Client: The target is GCN5, an N-acetyltransferase from Acetobacter, and the sequence may cover only one domain of it. The starting binder is a 64-residue minibinder.
Target sequence: MTTPANQPPIVQEVGPPFAEILSTLHADGFSGREHWSTSDFTTLLSLRGALCLLASVGGEPAGLLVARCIVDEAEILTIAVARPSRRRGIARALVQALQEHAQNNGVARIFLEVSVLNDAAKRLYLDAGFVSTGLRRHYYEDGSDAETMTYETPSSS
Starting binder: SSPYERALKGELRTFKRAFTRVMRPRTGLRDEDFEAFLALFNDEELVELRDAFERWFIAELKRR

Co-folded model of the target and the binder:
């Protein structure tokens, strides 16, 4: 039998009514000027093409991924996993759910920016089949660089 | 009106609310000031403004 710590996450698409929950989850990984407020999430999820995935374990919110899907491309805008839920495959499950969404909805590519200093996130995306496609110098407020990464959705046949 | 026109009007209404919500604390202007400003634009111009606003807002969040 599976222990509570090994239960697979349930990933659901959520909308603006979840903004406060999403902001709270986001705070576990992003503090100060990096944190996105309830108002930020409300606005973000009202934008054209917004897609927000919420992962829950045992009925408790565990992580989030926000993307924006326009025509046949999707951009990951943020991913956050609650500290108690880390190292339990939550981030991988969120990325996989987005890749499944892309497959089912004709989204040909997924791309993102990630800090060149964030080795854990880069490994996550590499393991999910993303490849490095570029560098954006001085991208962040603190002057640090971002690596761009892209995933090509496999063709259906 | 067509289903496409109704969808566009709904999208622009959503944009106007988001624009006002984001810009009001940054400017100190009132809702009626934003309503008057946005009323200066036709639908095609509002689409362009929405696209620019969305790009700006997302960039603001991502650079943090």
């Amino acid at each position: 039998m599976t222990t509570p710590a090994n239960q697979p996450p349930i990933v659901q698409e959520v909308g603006p009514p979840f903004a406060e929950i999403l902001s709270t989850l986001h705070a576990d990984g992003f503090s100060g000027r990096e944190h996105w407020s309830t108002s930020d999430f409300t606005t973000l999820l009202s934008l054209r093409g917004a897609l927000c995935l919420l992962a829950s374990v045992g009925g408790e919110p565990a992580g989030l991924l926000v993307a924006r899907c326009i025509v046949d491309e999707a951009e990951i805008l943020t991913i956050a996993v609650a500290r108690p839920s880390r190292r339990r495959g939550i981030a991988r499950a969120l990325v996989q759910a987005l890749q499944e969404h892309a497959q089912n909805n004709g989204v040909a590519r997924i791309f993102l920016e990630v800090s060149v200093l964030n080795d854990a996130a880069k490994r996550l995306y590499l393991d999910a089949g993303f490849v490095s496609t570029g560098l954006r110098r001085h991208y962040y407020e603190d002057g640090s660089d971002a690596e761009t990464m892209t995933y090509e959705t496999p063709s259906s046949s | 009106s067509s289903p496409y026109e109704r969808a566009l009007k709904g999208e622009l209404r959503t944009f106007k609310r988001a624009f006002t919500r984001v810009m009001r604390p940054r400017t100190g202007l009132r809702d009626e000031d934003f309503e008057a400003f946005l009323a200066l634009f036709n639908d095609e111009e509002l689409v362009e403004l929405r696209d620019a606003f969305e790009r700006w807002f997302i960039a603001e969040l991502k650079r943090r």
What does the site look like?

Consultant: It mixes charge with greasy patches. Target Arg48 and Arg68 flank Leu47, while Glu75 and Glu113 lie near Leu77 and Tyr139. Trp36, Asp40, Thr43 and Leu44 form another patch. The binder's third helix covers most of this, and its first helix adds contacts at Thr43 and Ser46. Everything here, structures and rankings alike, is computed; no affinity has been measured.

Client: Trial 1 combines Arg50Leu and Arg64Ala. What do the old residues touch, and what follows?

Consultant: Arg50, on helix 3, packs on target Arg48 despite their like charges. Arg64, in the loop at the binder's end, packs on target Arg33 and Glu34, hydrogen-bonds to the backbone of His35 and forms a salt bridge with Asp40. The double mutant ranks far worse than the reference, which stays the starting design. The new side chains have no reliable placement. Ala64 cannot replace the charge facing Asp40, a likely part of the loss.

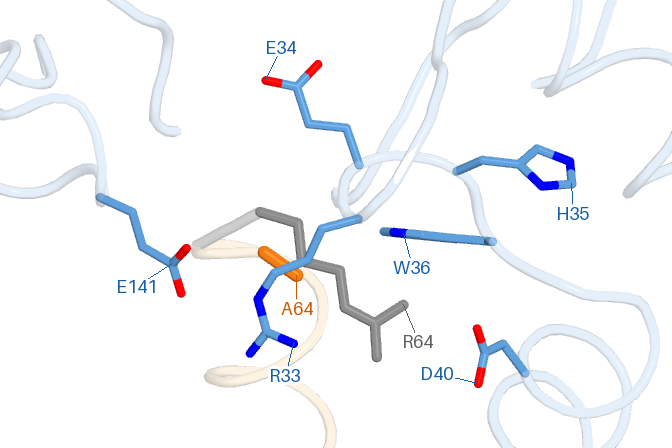
Arg64Ala, with the old side chain gray, the new one orange and target residues, including Arg33, Glu34, His35 and Asp40, blue. Throughout, dashed lines are the polar contacts of just the one model drawn; some don't hold up in repeat predictions, and the text doesn't count them.

Client: Trial 2 makes Ile58Tyr and Leu61Phe, both on helix 3. How does that fare?

Consultant: Ile58 packs on target Leu47, Arg68 and Leu77. Leu61 packs on Trp36, Asp40 and Leu44, and its backbone hydrogen-bonds to Trp36. The pair is predicted to weaken binding greatly, so the reference is unchanged. Neither aromatic ring is placed with confidence; perhaps the added bulk fits poorly, though the two effects cannot be separated.

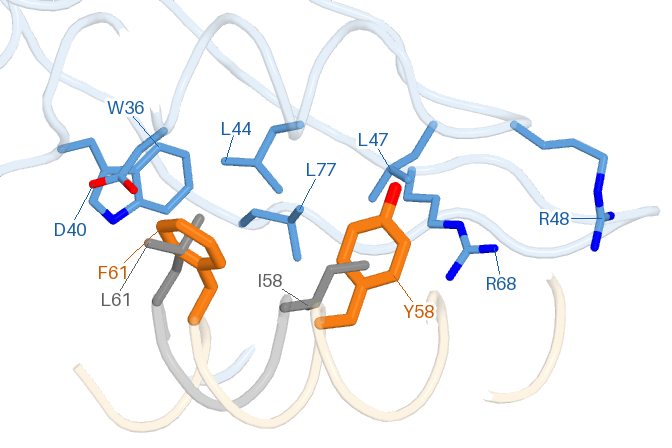
Ile58Tyr and Leu61Phe, drawn with target Trp36, Asp40, Leu44, Leu47, Arg68 and Leu77.

Client: Trial 3 brings Ile58Leu together with Lys62Arg. What does Lys62 do beforehand?

Consultant: It is a busy residue on helix 3: it packs on target Glu75, Leu77 and Tyr139, hydrogen-bonds to Tyr139, and bridges Glu75 and Glu113, although Arg136 is a nearby like charge. The variant is predicted to bind far more weakly, and the reference stays. Leu58 keeps Leu47 and Arg68 but loses Leu77; Arg62 keeps only the Glu75 bridge. The backbone bond from Leu61 to Trp36 also goes. Equal charge apparently doesn't make arginine an equal substitute.

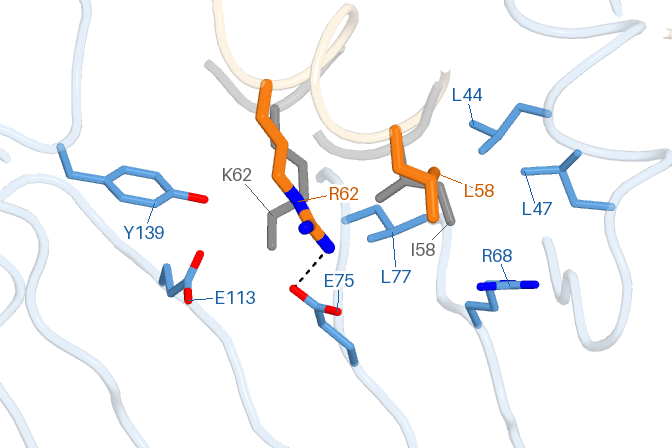
Ile58Leu and Lys62Arg, drawn with target Leu47, Arg68, Glu75, Leu77, Glu113 and Tyr139.

Client: Trial 4 tries Lys62Arg again, now with Arg63Lys. What is at stake at 63?

Consultant: Arg63, near the end of helix 3, has a backbone-to-backbone hydrogen bond with target Glu141. The variant ranks worse, though not drastically, and isn't carried forward. Arg62 retains both acidic partners but loses its packing and the Tyr139 bond. Lys63 has only slight contact with Glu141, and Arg64 no longer packs on Arg33. The lost contacts around 62 may contribute, but the mutations aren't isolated.

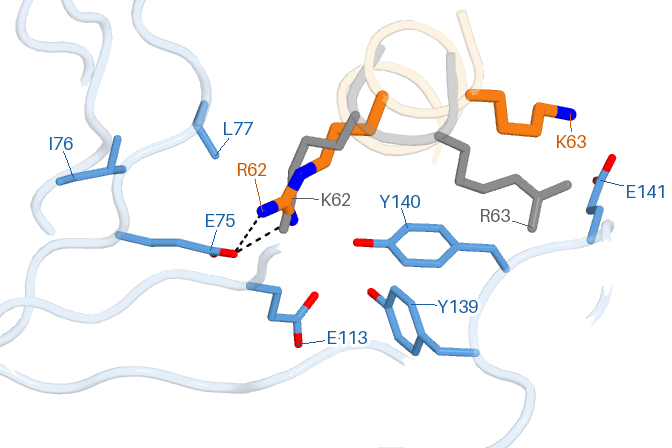
Lys62Arg and Arg63Lys, drawn with target Glu75, Leu77, Glu113, Tyr139 and Glu141.

Client: Trial 5 has Arg13Glu, Thr27Tyr and Lys62Arg. Do the first two touch the target?

Consultant: Neither helix 1 position has a steady contact, before or after. Lys62 again starts with its full set around Glu75, Glu113, Leu77 and Tyr139. The triple mutant is predicted to bind more weakly, so the reference holds. Arg62 keeps just the Glu75 bridge, and Arg63 loses its backbone bond to Glu141. The poorer contacts of Arg62 are a plausible cause; the contacts say nothing about 13 or 27.

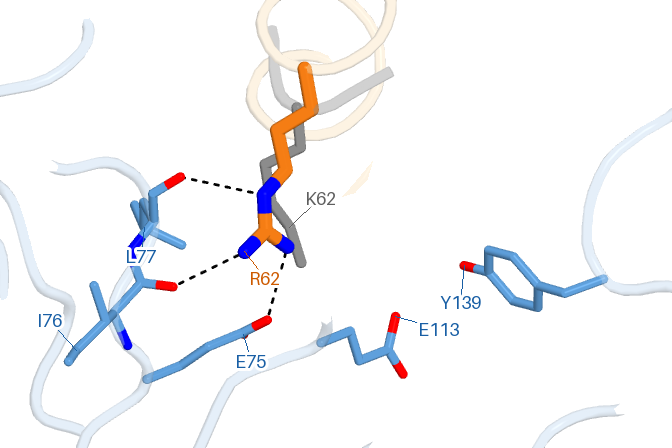
Lys62Arg, drawn with target Glu75, Leu77, Glu113 and Tyr139.

Client: Trial 6 replaces the same lysine with glycine: Ile58Met and Lys62Gly. And the result?

Consultant: Ile58 still begins on target Leu47, Arg68 and Leu77, and Lys62 on its acidic pair and Tyr139. This variant ranks far worse, leaving the reference in place. The model settles on no dependable position for either replacement. Glycine has no side chain to reach Glu75 or Glu113, which probably hurts; methionine's share is unknown.

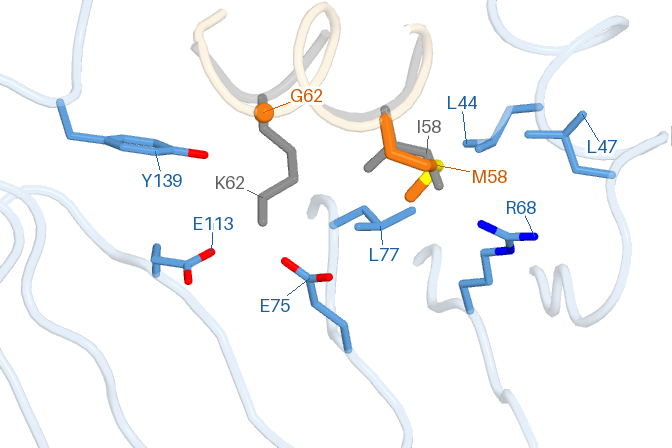
Ile58Met and Lys62Gly, drawn with target Leu47, Arg68, Glu75, Leu77, Glu113 and Tyr139.

Client: Trial 7 makes Glu54Asp, Arg63Gly and Arg64Leu. What does Glu54 hold?

Consultant: From helix 3 it packs on target Leu47 and Arg68, bridges Arg48 and Arg68, and hydrogen-bonds to the backbone of Arg48. Arg63 has its backbone bond to Glu141, and Arg64 its bridge to Asp40. The combination is predicted to weaken binding, and the reference survives. Asp54 keeps Arg68 but not the Arg48 bridge, Gly63 makes only faint contact, and Leu64 moves to Tyr139. Asp51 loses its bridge to Arg48, and Lys62 its packing on Glu75 and Leu77. Aspartate's shorter side chain may explain some of this.

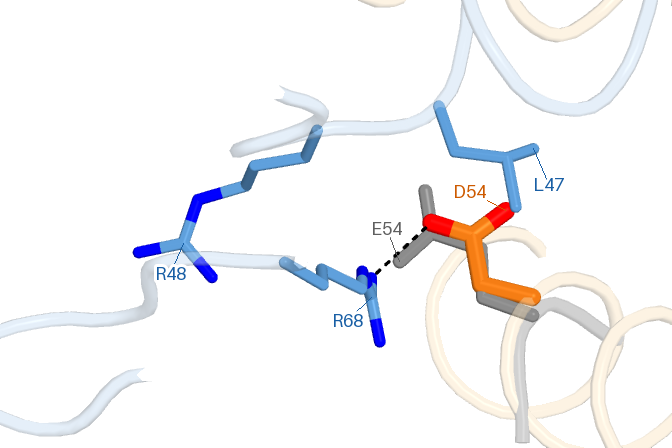
Glu54Asp, drawn with target Leu47, Arg48 and Arg68.

Client: Trial 8 pairs Phe53Glu with Arg64Trp. What do they replace?

Consultant: Phe53, on helix 3, packs on target Thr43; Arg64 has its contacts with Arg33, Glu34, His35 and Asp40. The pair ranks far worse than the reference, which remains. Neither new residue can be placed securely. Tryptophan has no positive charge to pair with Asp40, a likely handicap, but Phe53Glu could be equally to blame.

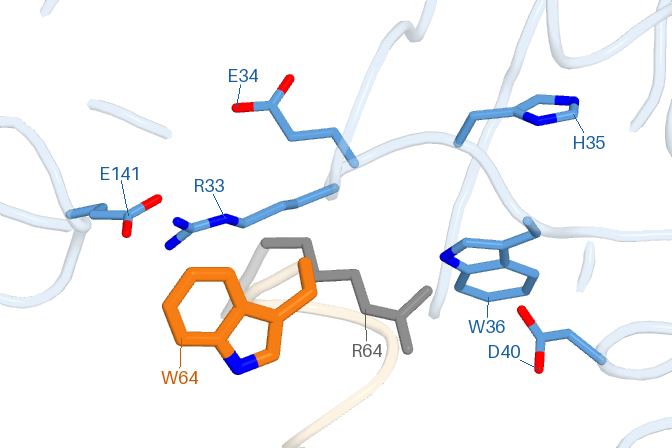
Arg64Trp, drawn with target Arg33, Glu34, His35, Trp36 and Asp40.

Client: Trial 9 changes Arg21Asn, Phe57Arg and Ile58Met. Where do these sit?

Consultant: Arg21, on helix 1, hydrogen-bonds to target Thr43. Phe57, on helix 3, packs on Asp40, Thr43 and Leu44, beside Ile58's patch. Binding is predicted to be far weaker, and nothing is carried over. The new contacts are too uncertain to read. Losing the aromatic ring against Leu44 probably costs something, but three mutations share the result.

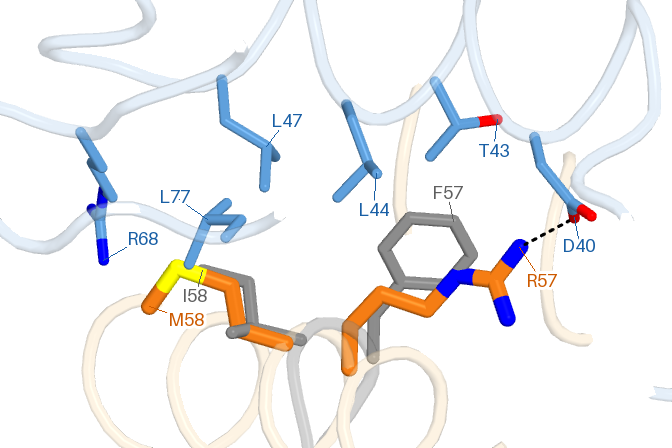
Phe57Arg and Ile58Met, drawn with target Asp40, Thr43, Leu44, Leu47, Arg68 and Leu77.

Client: Trial 10 goes for Phe57Asn, Lys62Phe and Arg64Lys. Does anything familiar go missing?

Consultant: All three old residues are established contacts: Phe57 on target Thr43 and Leu44, Lys62 with Glu75 and Glu113, Arg64 with Asp40. The variant ranks far worse, so the reference stands. Its new side chains lack a trustworthy placement. Phe62 cannot offer a charge to the two glutamates, a probable contributor. Lys64 does keep its charge, so its part is harder to judge.

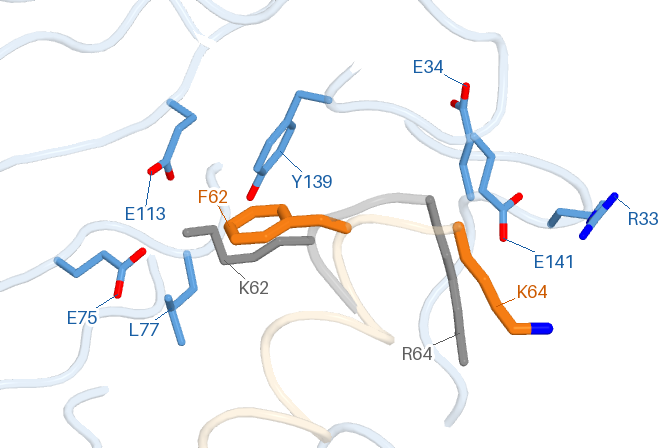
Lys62Phe and Arg64Lys, with the variant laid onto the earlier design's pose, near target Glu34, Glu75, Glu113 and Tyr139.

Client: Trial 11 combines Arg50Ile, Glu54Asp and Arg63Tyr. What changes?

Consultant: Arg50 sits against target Arg48, Glu54 bridges Arg48 and Arg68, and Arg63 bonds through its backbone to Glu141. Together the mutations are predicted to weaken binding severely; the reference is kept. The replacements' contacts can't be resolved. The shorter acid at 54 is again a possible weakness, but no single mutation is isolated.

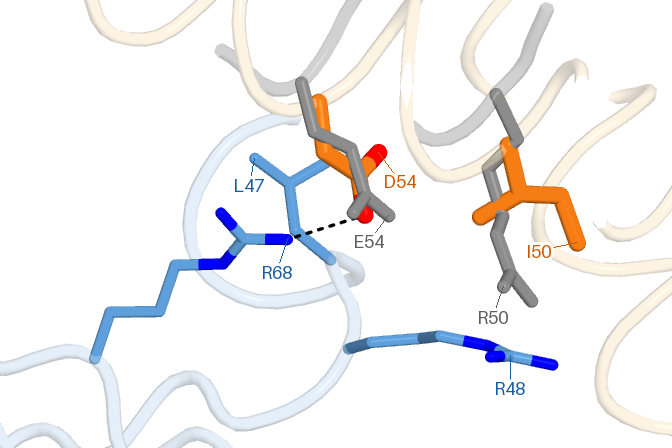
Arg50Ile and Glu54Asp, drawn with target Leu47, Arg48 and Arg68.

Client: Trial 12 makes Val22Gln, Arg50Glu and Leu61Trp. How does it compare?

Consultant: Val22, on helix 1, packs on target Thr43; Arg50 lies by Arg48; Leu61 packs on Trp36, Asp40 and Leu44. The triple mutant ranks far worse, and the reference doesn't move. No new side chain has a credible position. Tryptophan's size may be a problem at 61, where phenylalanine also came with a large loss, though never alone.

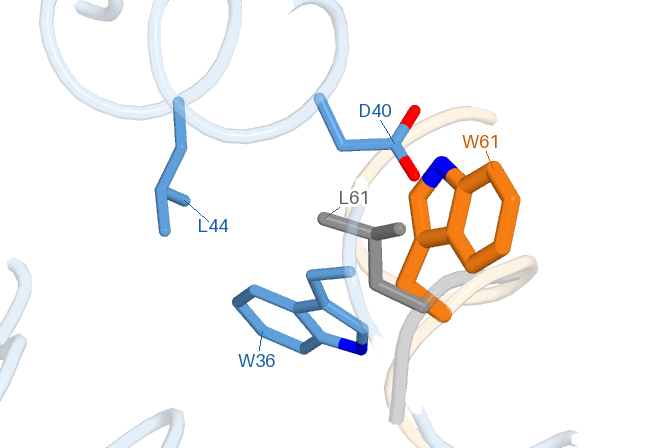
Leu61Trp, drawn with target Trp36, Asp40 and Leu44.

Client: Trial 13 makes Glu11Asp and Ile58Val. What was Glu11 doing?

Consultant: Glu11, on helix 1, only grazes target Arg48, while Ile58 packs on Leu47, Arg68 and Leu77. This pair is predicted to bind more tightly, and both mutations enter the reference. Yet Asp11 has no steady contact and Val58 keeps only Leu77. The contacts don't explain the gain; valine's smaller size may suit the spot.

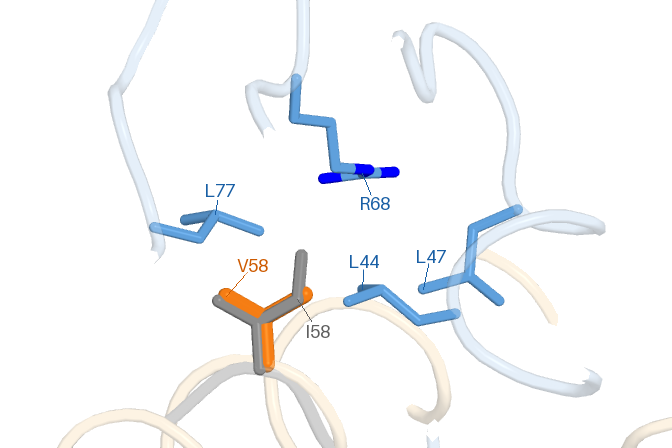
Ile58Val, drawn with target Leu44, Leu47, Arg68 and Leu77.

Client: Trial 14 starts from that new reference with Asp51Trp and Glu54Gln. What do the two acids do?

Consultant: Asp51 bridges target Arg48. Glu54 bridges Arg48 and Arg68, bonds to Arg48's backbone and packs around Leu47. Swapping both ranks far worse, so the reference keeps them. Trp51 hardly meets Arg48; Gln54 packs on Leu47 and hydrogen-bonds to Arg68. Arg50 also loses its packing on Arg48. Removing two negative charges beside two arginines is a likely cause.

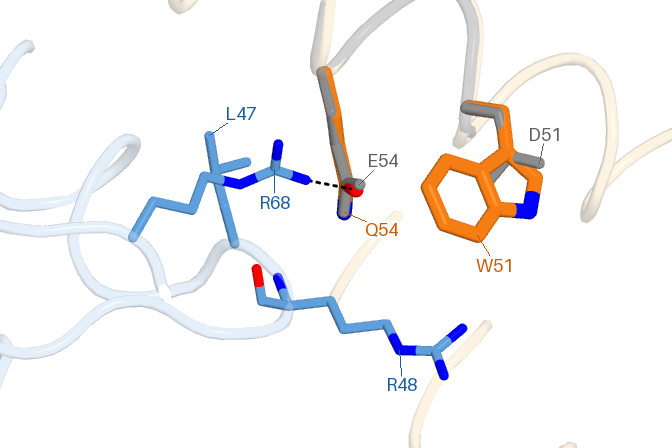
Asp51Trp and Glu54Gln, drawn with target Leu47, Arg48 and Arg68.

Client: Trial 15 has Ala7Arg, Leu38Phe and Arg50Leu. Does this repeat part of trial 1?

Consultant: Yes, at 50, where arginine packs on target Arg48 with a like charge nearby. Ala7 on helix 1 and Leu38 on helix 2 have no steady contacts. The variant is predicted to strengthen binding, and all three mutations join the reference. Leu50 still packs on Arg48, now without the like charge, which may help. Arg7 and Phe38 remain off the target, so their contribution is unexplained.

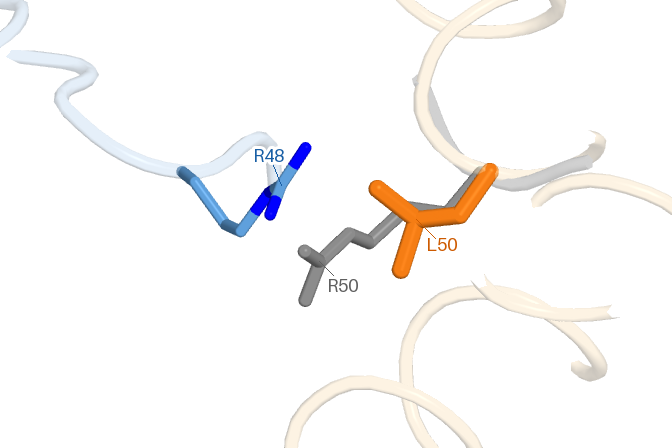
Arg50Leu, drawn with target Arg48.

Client: Trial 16 introduces Ala18Gln and Glu54Tyr. What is there to lose?

Consultant: Ala18, on helix 1, just brushes target Thr43 and Ser46; Glu54 has its two arginine bridges. The pair ranks far worse, and the reference is retained. That is despite new contacts: Gln18 bonds to Thr43 and packs on Ser46 and Leu47, while Tyr54 packs on Leu44, Leu47, Arg68 and Leu77. Val22 loses Thr43, and Lys62 its packing on Glu75. Tyrosine's lack of negative charge probably outweighs its extra packing.

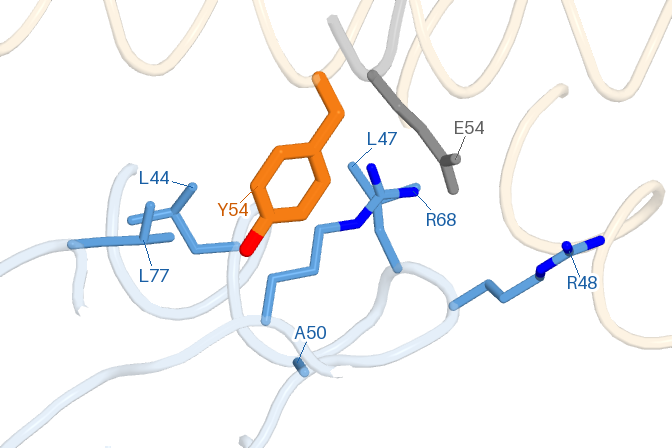
Glu54Tyr, drawn with target Leu44, Leu47, Arg48, Arg68 and Leu77.

Client: Trial 17 makes Lys9Glu, Asp33Glu and Asp51Gly. Is Asp51 needed?

Consultant: Its salt bridge with target Arg48 is the only steady contact among the three; 9 and 33 lie away from the target. Predicted binding is about the same, so the reference stays as it was. Gly51 barely reaches Arg48. The lost bridge seems to matter little here, unless the other changes compensate.

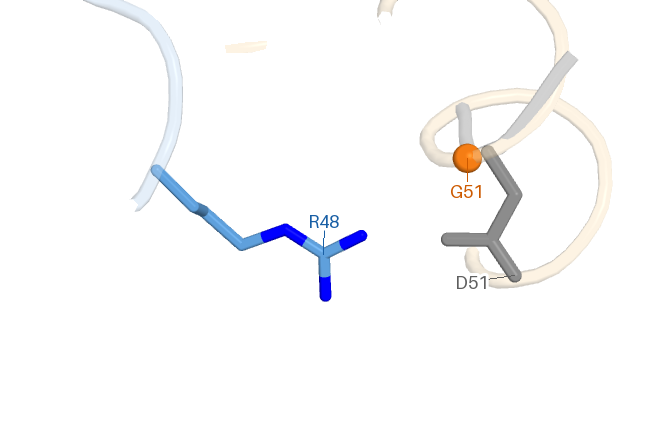
Asp51Gly, drawn with target Arg48.

Client: Which design stands at the end?

Consultant: The reference from trial 15, carrying Ala7Arg, Glu11Asp, Leu38Phe, Arg50Leu and Ile58Val. It ranks far better than the starting design.
Final binder: SSPYERRLKGDLRTFKRAFTRVMRPRTGLRDEDFEAFFALFNDEELVELLDAFERWFVAELKRR

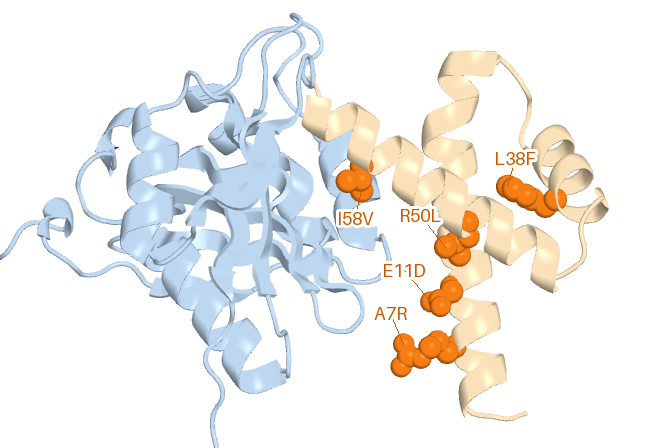
The whole final complex, with the target pale blue, the binder pale orange and the side chains that differ from the start as orange spheres.

Client: What, then, does this target want from a binder?

Consultant: The predictions favor a third helix that matches the site's charges and fits its greasy patches. At 54, they favor glutamate between target Arg48 and Arg68; aspartate, glutamine and tyrosine all appear in losing combinations. At 62, lysine suits Glu75, Glu113 and Tyr139, and arginine, glycine and phenylalanine all accompany losses. Arginine at 64 answers Asp40, and none of its four replacements appears in an improved design.

For the greasy contacts, keep Phe53 and Phe57 near Thr43, and Leu61 against Trp36 and Leu44. Val58 is favored over isoleucine, with the caveat that Glu11Asp came with it. Leu50 can pack on Arg48 without adding a like charge. Asp51 looks more negotiable, and Arg63 contributes mainly through its backbone. On helix 1, Arg21 and Val22 support the Thr43 contact, though each was changed only once, in company.

Avoid removing the negative charge at 54 or the positive charge at 62, and be wary of larger aromatics at 58 and 61. Extra contacts alone are no guarantee, as trial 16 shows. Most mutations came in groups, so these are preferences to test singly, and whether any of these designs really binds remains unknown.